The target is a bacterial BrnT family toxin.

Target sequence: MDAKLSWNETKRQINLQKHGLDFASAGVVLDSRYRLDIPVVRGAELRTMSMSYAMGFLAVLTVVHTARDASIRIISFRRASREEREAYLVWIENECDEP

Starting minibinder: SNIAGGLSAESLAELNRVMDSFVAFLKRVESKDYPDFKRLAARVKEAPTRETLLQLKAAVLEMGTDKILRTFAPKNRAEVKTYVFQILSELAR

Folding the sequences together gives this model.
Amino acid sequence: MDAKLSWNETKRQINLQKHGLDFASAGVVLDSRYRLDIPVVRGAELRTMSMSYAMGFLAVLTVVHTARDASIRIISFRRASREEREAYLVWIENECDEP
Amino acid sequence: SNIAGGLSAESLAELNRVMDSFVAFLKRVESKDYPDFKRLAARVKEAPTRETLLQLKAAVLEMGTDKILRTFAPKNRAEVKTYVFQILSELAR
């Protein structure tokens, strides 16, 4: 059973207005088999930056999240930056290049 | 890799044929992925750049997973896997 998503509702509305992406749809990244996870630290909190190509968006998307008891707390959901997209594409290029 | 150096004219022509066949298959079986894959395939055909080819690779890798295959009727899953393999093979040439 996949962990449930949670978020601050005000932040969800801000993210939706700013990026046009709803936290409720973050599963498009978080449930991807070909998801790249990079740990990031914000103060004392360990966060994860998860990136995946999303065919419905024709774009690499980024979800920043952190663990909460029985849930994944969504902090931001947006299109990947240029640097994030390049890191993801380099990773994808190597994922099935083995003989 | 071939993606980093670009595909040969022969590989690109075959990739385009396989993508067209897969688009037609997805339409025939009424897959929920048909509209999105059609748009991606069109983007690749219009501009077969390193970025669009790698986006295609990411898409077909995901489509070959059990999660996505379960969205197809059992009788169609082998054909999806065949298309995924063919696309990945052309991208690796």
């Amino acid at each position: 059973m996949d962990a449930k998503l949670s978020w601050n509702e005000t932040k969800r509305q801000i993210n939706l207005q700013k990026h046009g992406l709803d936290f409720a749809s973050a599963g498009v990244v978080l449930d991807s088999r070909y998801r790249l996870d990079i740990p990031v630290v914000r103060g004392a909190e360990l966060r994860t930056m998860s990136m995946s190509y999303a065919m419905g968006f024709l774009a690499v998307l980024t979800v920043v999240h952190t663990a909460r008891d029985a849930s994944i707390r969504i902090i931001s959901f947006r299109r990947a930056s240029r640097e994030e997209r390049e890191a993801y594409l380099v990773w994808i290029e190597n994922e099935c290049d083995e003989p | 890799s071939n993606i980093a150096g670009g595909l040969s004219a022969e590989s690109l022509a075959e990739l385009n044929r396989v993508m067209d066949s897969f688009v037609a298959f997805l339409k025939r079986v009424e897959s929920k992925d048909y509209p999105d894959f059609k748009r991606l395939a069109a983007r690749v055909k219009e501009a077969p750049t390193r970025e669009t080819l790698l986006q295609l690779k990411a898409a077909v890798l995901e489509m070959g997973t059990d999660k996505i295959l379960r969205t197809f009727a059992p009788k169609n899953r082998a054909e999806v896997k065949t298309y995924v393999f063919q696309i990945l093979s052309e991208l690796a040439r």

All structures and binding effects described here are computed predictions, not laboratory measurements.

Against the starting design, E90I is predicted to make a better binder. Position 90 sits in the binder's helix 5, where neither the glutamate nor the isoleucine keeps up any contact with the target. Elsewhere, binder A59 stops touching target M55. The contacts don't explain the gain, but E90I is carried forward, and this variant becomes the incumbent, the design to beat.

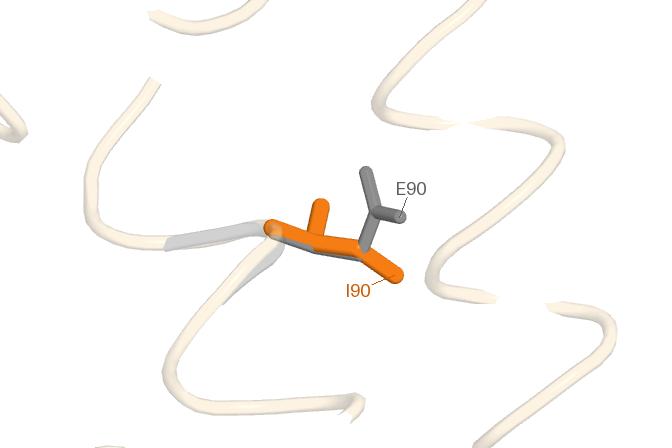
E90I has no target residue close enough to draw; close-ups show the old side chain in gray, the new one in orange and target residues in blue. Only one of the repeated predictions is pictured each time, with dashes for its possible hydrogen bonds; the text counts only contacts that most of the models share.

With R50L, the binder is expected to grip the target less well than the incumbent. The arginine, in binder helix 3, forms salt bridges with target E86 and E93, whereas leucine has no charge to offer and only grazes E93. Binder L88 picks up target P99, while binder L61 loses target C96. The missing charge pairs are the likely cost, and R50 stays.

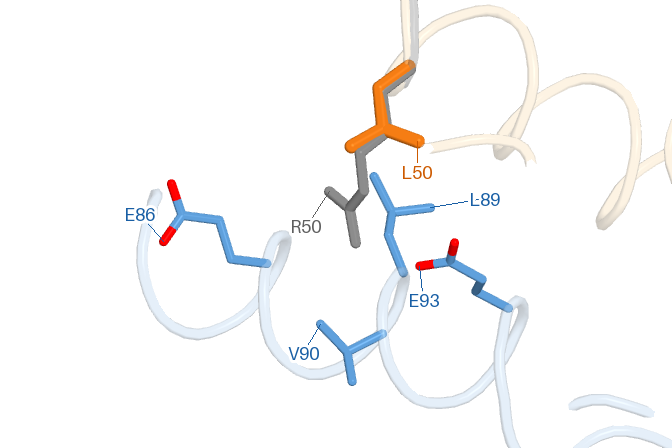
R50L, with target E86, L89, V90 and E93.

E62Q leaves predicted binding about level with the incumbent. In binder helix 3, the glutamate lies against target S32 and R33, hydrogen bonding to S32 and the backbone of R33 and Y34. Glutamine bonds instead to target S52 and the backbone of Y53. Binder A59 regains target M55, but binder K67 loses its bond to the backbone of target D31. One set of polar contacts seems to stand in for another, and the swap is not kept.

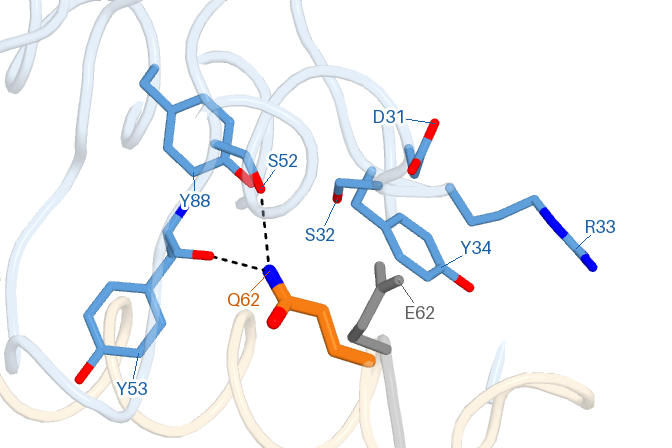
E62Q, with target residues including S32, R33, Y34, S52 and Y53.

There is reason to expect that L61E makes binding much weaker. This helix 3 leucine nestles against target Y34 and C96. Glutamate reaches the same neighbors, but probably pays heavily for bringing a charge into a nonpolar spot. Nearby, binder K57 no longer rests on target I92, and binder E62 loses its bond to the backbone of target Y34.

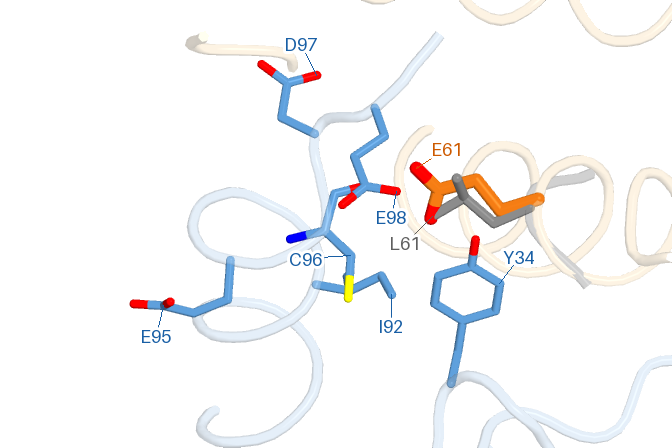
L61E, with target Y34, I92 and E95 through E98.

With T65I in place, the binder's hold is predicted to loosen. Both threonine and isoleucine lean on target R33 from this binder loop, but the variant lacks the hydrogen bond between binder K67 and the backbone of target D31. The larger, greasier side chain may nudge the loop enough to disturb that bond.

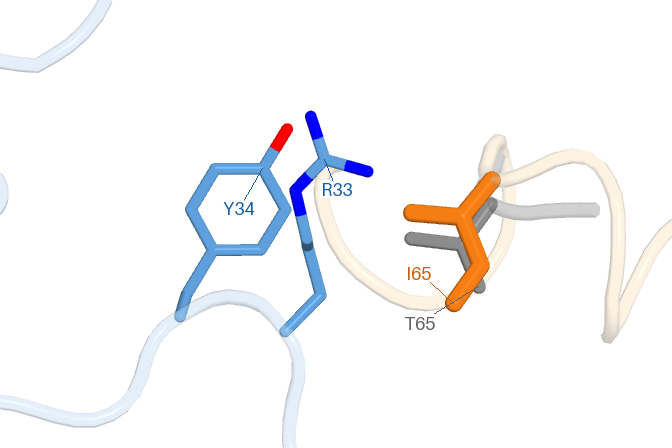
T65I, beside target R33 and Y34.

The binder with R50N is predicted to underperform the incumbent. Asparagine makes no lasting contact with the target, so the salt bridges to target E86 and E93 disappear, as does the one from binder K57 to target D97. Polarity alone apparently cannot replace arginine's reach and positive charge.

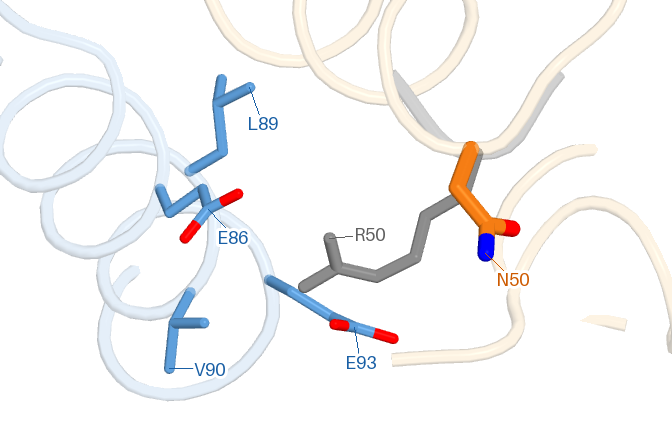
R50N, near target E86, L89, V90 and E93.

Compared with the incumbent, R50E is predicted to leave a far poorer binder. Where arginine pairs with target E86 and E93, glutamate puts a negative charge next to E93. This suggests why it fares worse than leucine or asparagine: the neutral swaps remove an attraction, and reversing the charge adds repulsion as well.

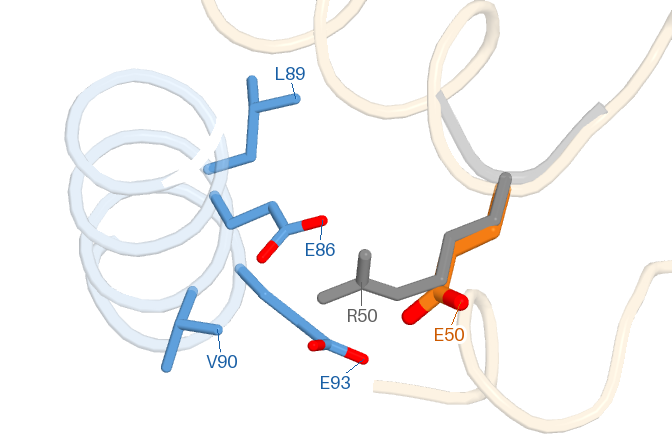
R50E, alongside target E86, L89, V90 and E93.

With F37I, the modelled grip on the target is much worse. Either side chain touches target M55 from binder helix 2, but the surrounding contacts thin out: binder D36, L40 and E51 lose target G56, M55 and L89, respectively. Aromatic rings pair well with methionine, and the smaller, branched isoleucine may fail to seat the helix the same way.

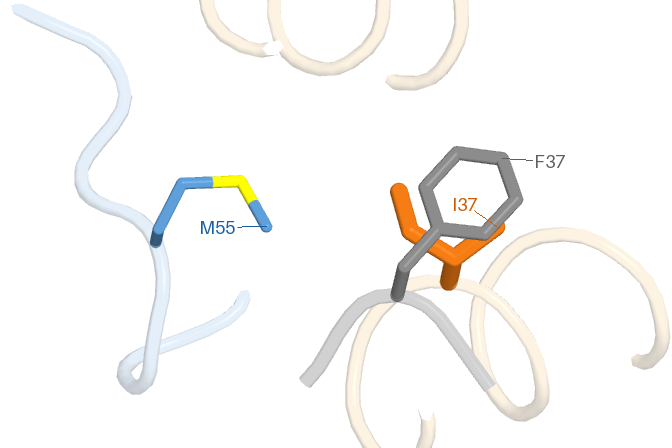
F37I, with target M55.

L54Y sends predicted binding far below the incumbent's. Leucine in binder helix 3 fits against target L89 and E93, along the face of a target helix. The tyrosine variant cannot be placed reliably on the target, so its contacts are unknown. A plausible reading is that the large ring and its hydroxyl do not suit a snug space.

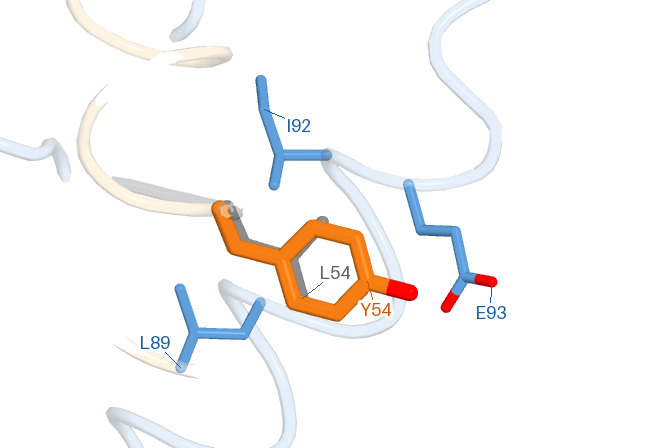
L54Y, with target L89, I92 and E93.

K57H can be expected to weaken binding greatly. The lysine, also in binder helix 3, lies along target I92, hydrogen bonds to the backbone of target I92, E93 and E95, and forms a salt bridge with target D97. Its amine suits the carbonyls exposed where a helix ends. No dependable bound structure emerges for histidine, which is shorter and mostly neutral, and probably cannot do the same job.

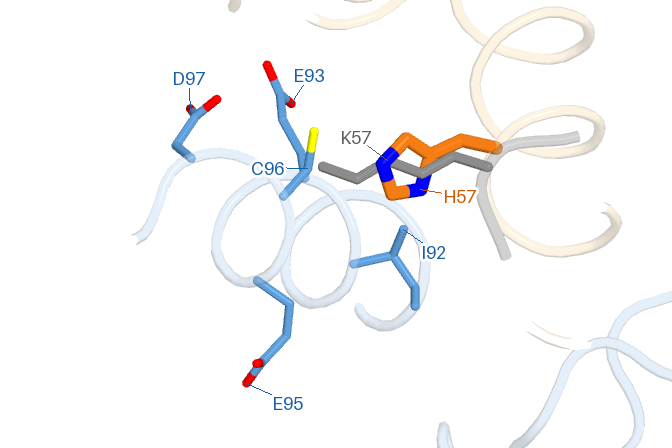
K57H, with target I92, E93, E95, C96 and D97.

Once L61T is present, the computed hold loosens sharply. Leucine's packing against target Y34 and C96 gives way to a complex too uncertain to interpret. Threonine is smaller and more polar, so this result, like the glutamate one, points to a need for a hydrophobic side chain.

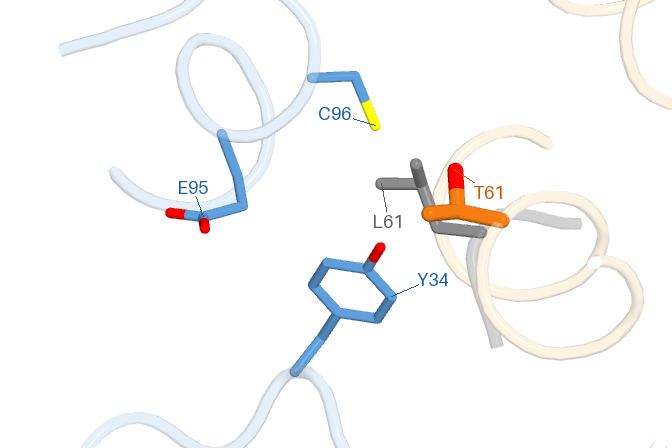
L61T, with target Y34, E95 and C96.

The L54H variant is predicted to fall far short of the incumbent. It gives up the leucine that meets target L89 and E93, and how it would sit on the target is unclear. With tyrosine and histidine both faring badly, the site appears to prefer an aliphatic side chain to a ring bearing polar atoms.

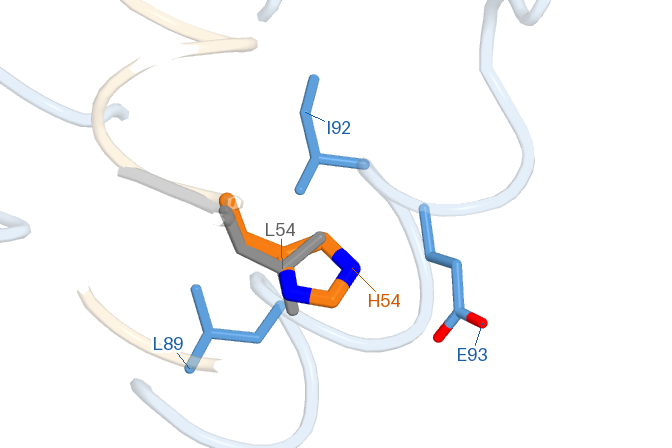
L54H, beside target L89, I92 and E93.

Against the incumbent, R43Q is predicted to yield a better binder. The arginine in binder helix 2 rests on target L58 and hydrogen bonds to its backbone, while glutamine merely brushes that residue. Less contact does not explain a gain, though it shows that a modelled hydrogen bond need not be worth keeping. R43Q joins E90I in the new incumbent.

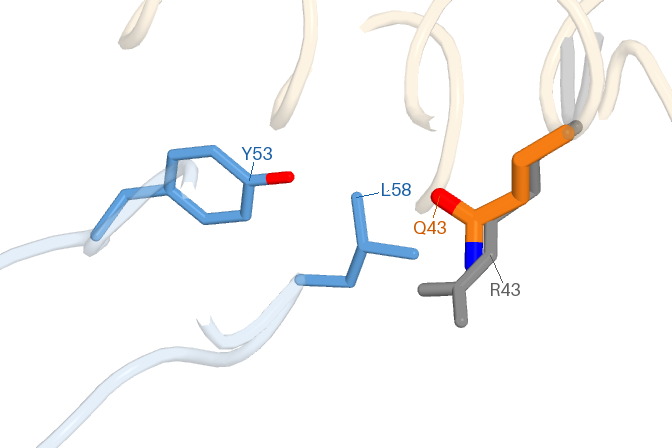
R43Q, with target Y53 and L58.

With A73K, the binder is expected to grip about as well as the incumbent. Neither alanine nor lysine engages the target consistently from this binder loop, so the added charge presumably faces solvent. The swap is not carried forward.

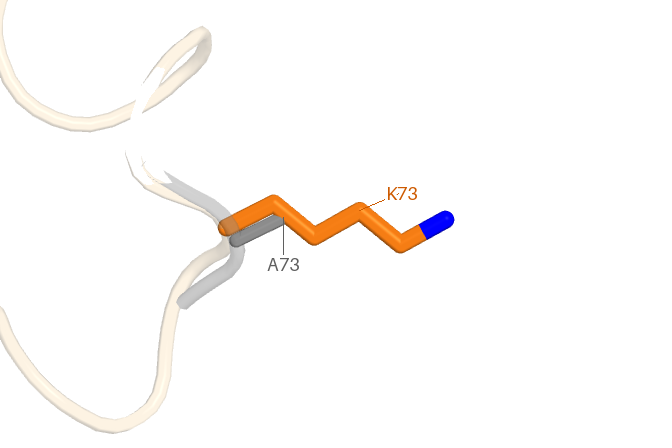
A73K, with no target residue near enough to draw.

K57L takes computed binding steeply down. In the current incumbent, the lysine still lies against target I92 and bonds to the backbone of target I92 and E93. The leucine variant has no trustworthy placement. Leucine could supply nonpolar surface, but its side chain cannot donate hydrogen bonds, so together with histidine it suggests that lysine's length and charged tip matter.

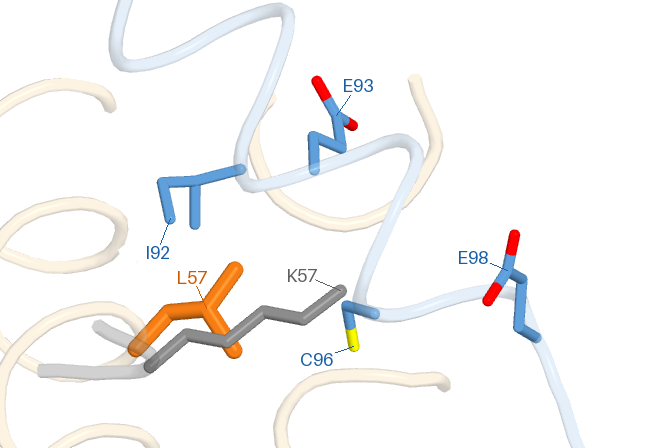
K57L, with target I92, E93, C96 and E98.

The expectation for L61V is weaker binding. Valine keeps leucine's contacts with target Y34 and C96, while target I92 trades binder K57 for binder L54, and binder F85 meets target P99. The penalty is milder than for glutamate or threonine. Staying hydrophobic seems to limit the damage, with leucine's extra reach still preferred.

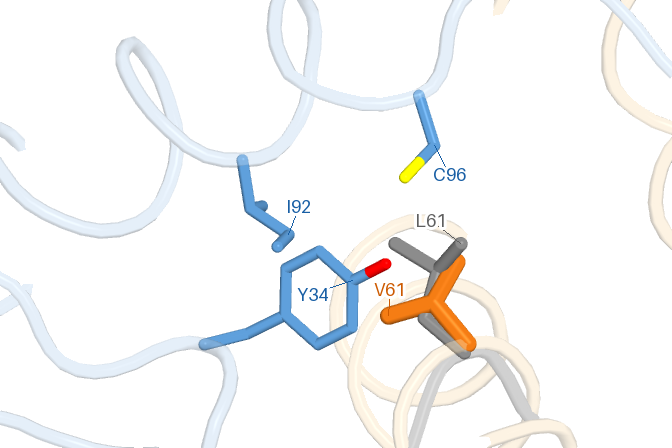
L61V, with target Y34, I92 and C96.

Provided F85R is present, the binder's hold is predicted to tighten. Neither phenylalanine nor arginine has a persistent target partner at this position in binder helix 5, so the contacts leave the gain unexplained. Long-range attraction to the target's acidic residues is one possibility, and an effect on the binder's own fold is another. The incumbent now carries R43Q+F85R+E90I.

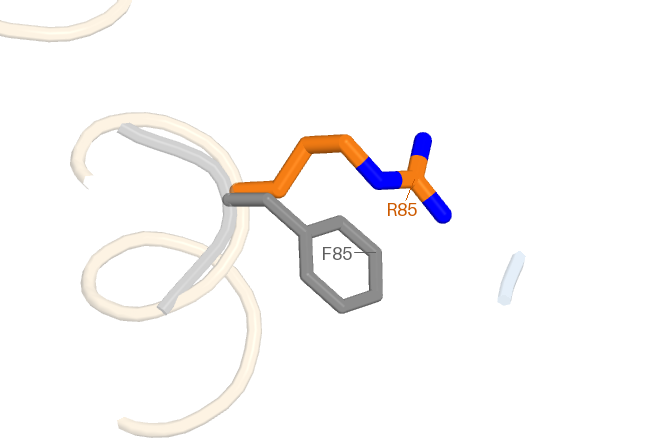
F85R, with no target residue close enough to show.

The binder with D33L roughly matches the incumbent in predicted binding. Aspartate and leucine both touch target M55 from binder helix 2. A greasier partner for methionine might look attractive, but this contact seems indifferent to the difference, and binder D33 stays.

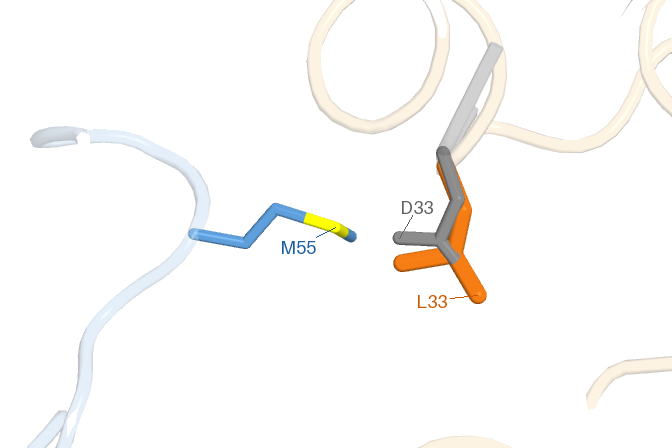
D33L, beside target M55.

The best design of the series is R43Q+F85R+E90I, which is predicted to bind far better than the start and has a confidently modelled interface.

Final sequence: SNIAGGLSAESLAELNRVMDSFVAFLKRVESKDYPDFKRLAAQVKEAPTRETLLQLKAAVLEMGTDKILRTFAPKNRAEVKTYVRQILSILAR

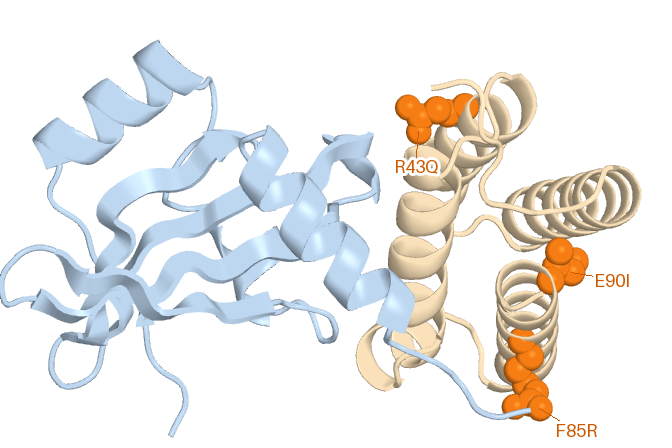
The whole final complex, with the target in pale blue, the binder in pale orange and the side chains changed by R43Q+F85R+E90I as orange spheres.

For this target, the predictions favor a binder whose helix 3 combines well-placed positive charges with close hydrophobic packing. Binder position 50 wants arginine to pair with target E86 and E93, and position 57 wants lysine to reach the backbone of target I92 and E93. Leucine is favored at binder position 54, against target L89 and E93, and at 61, against target Y34. On helix 2, binder F37 offers an aromatic face to target M55. Around target R33, polar residues do well: threonine beats isoleucine at binder position 65, and 62 accepts glutamate or glutamine, though with different partners.

The predictions also favor glutamine at binder position 43, arginine at 85 and isoleucine at 90, although these make little or no direct contact with the target. They argue against neutralizing or, worse, reversing the charge at binder position 50, replacing the lysine at 57 with histidine or leucine, putting polar rings at 54, trading the ring at 37 for isoleucine, and making 61 shorter or, above all, polar or charged.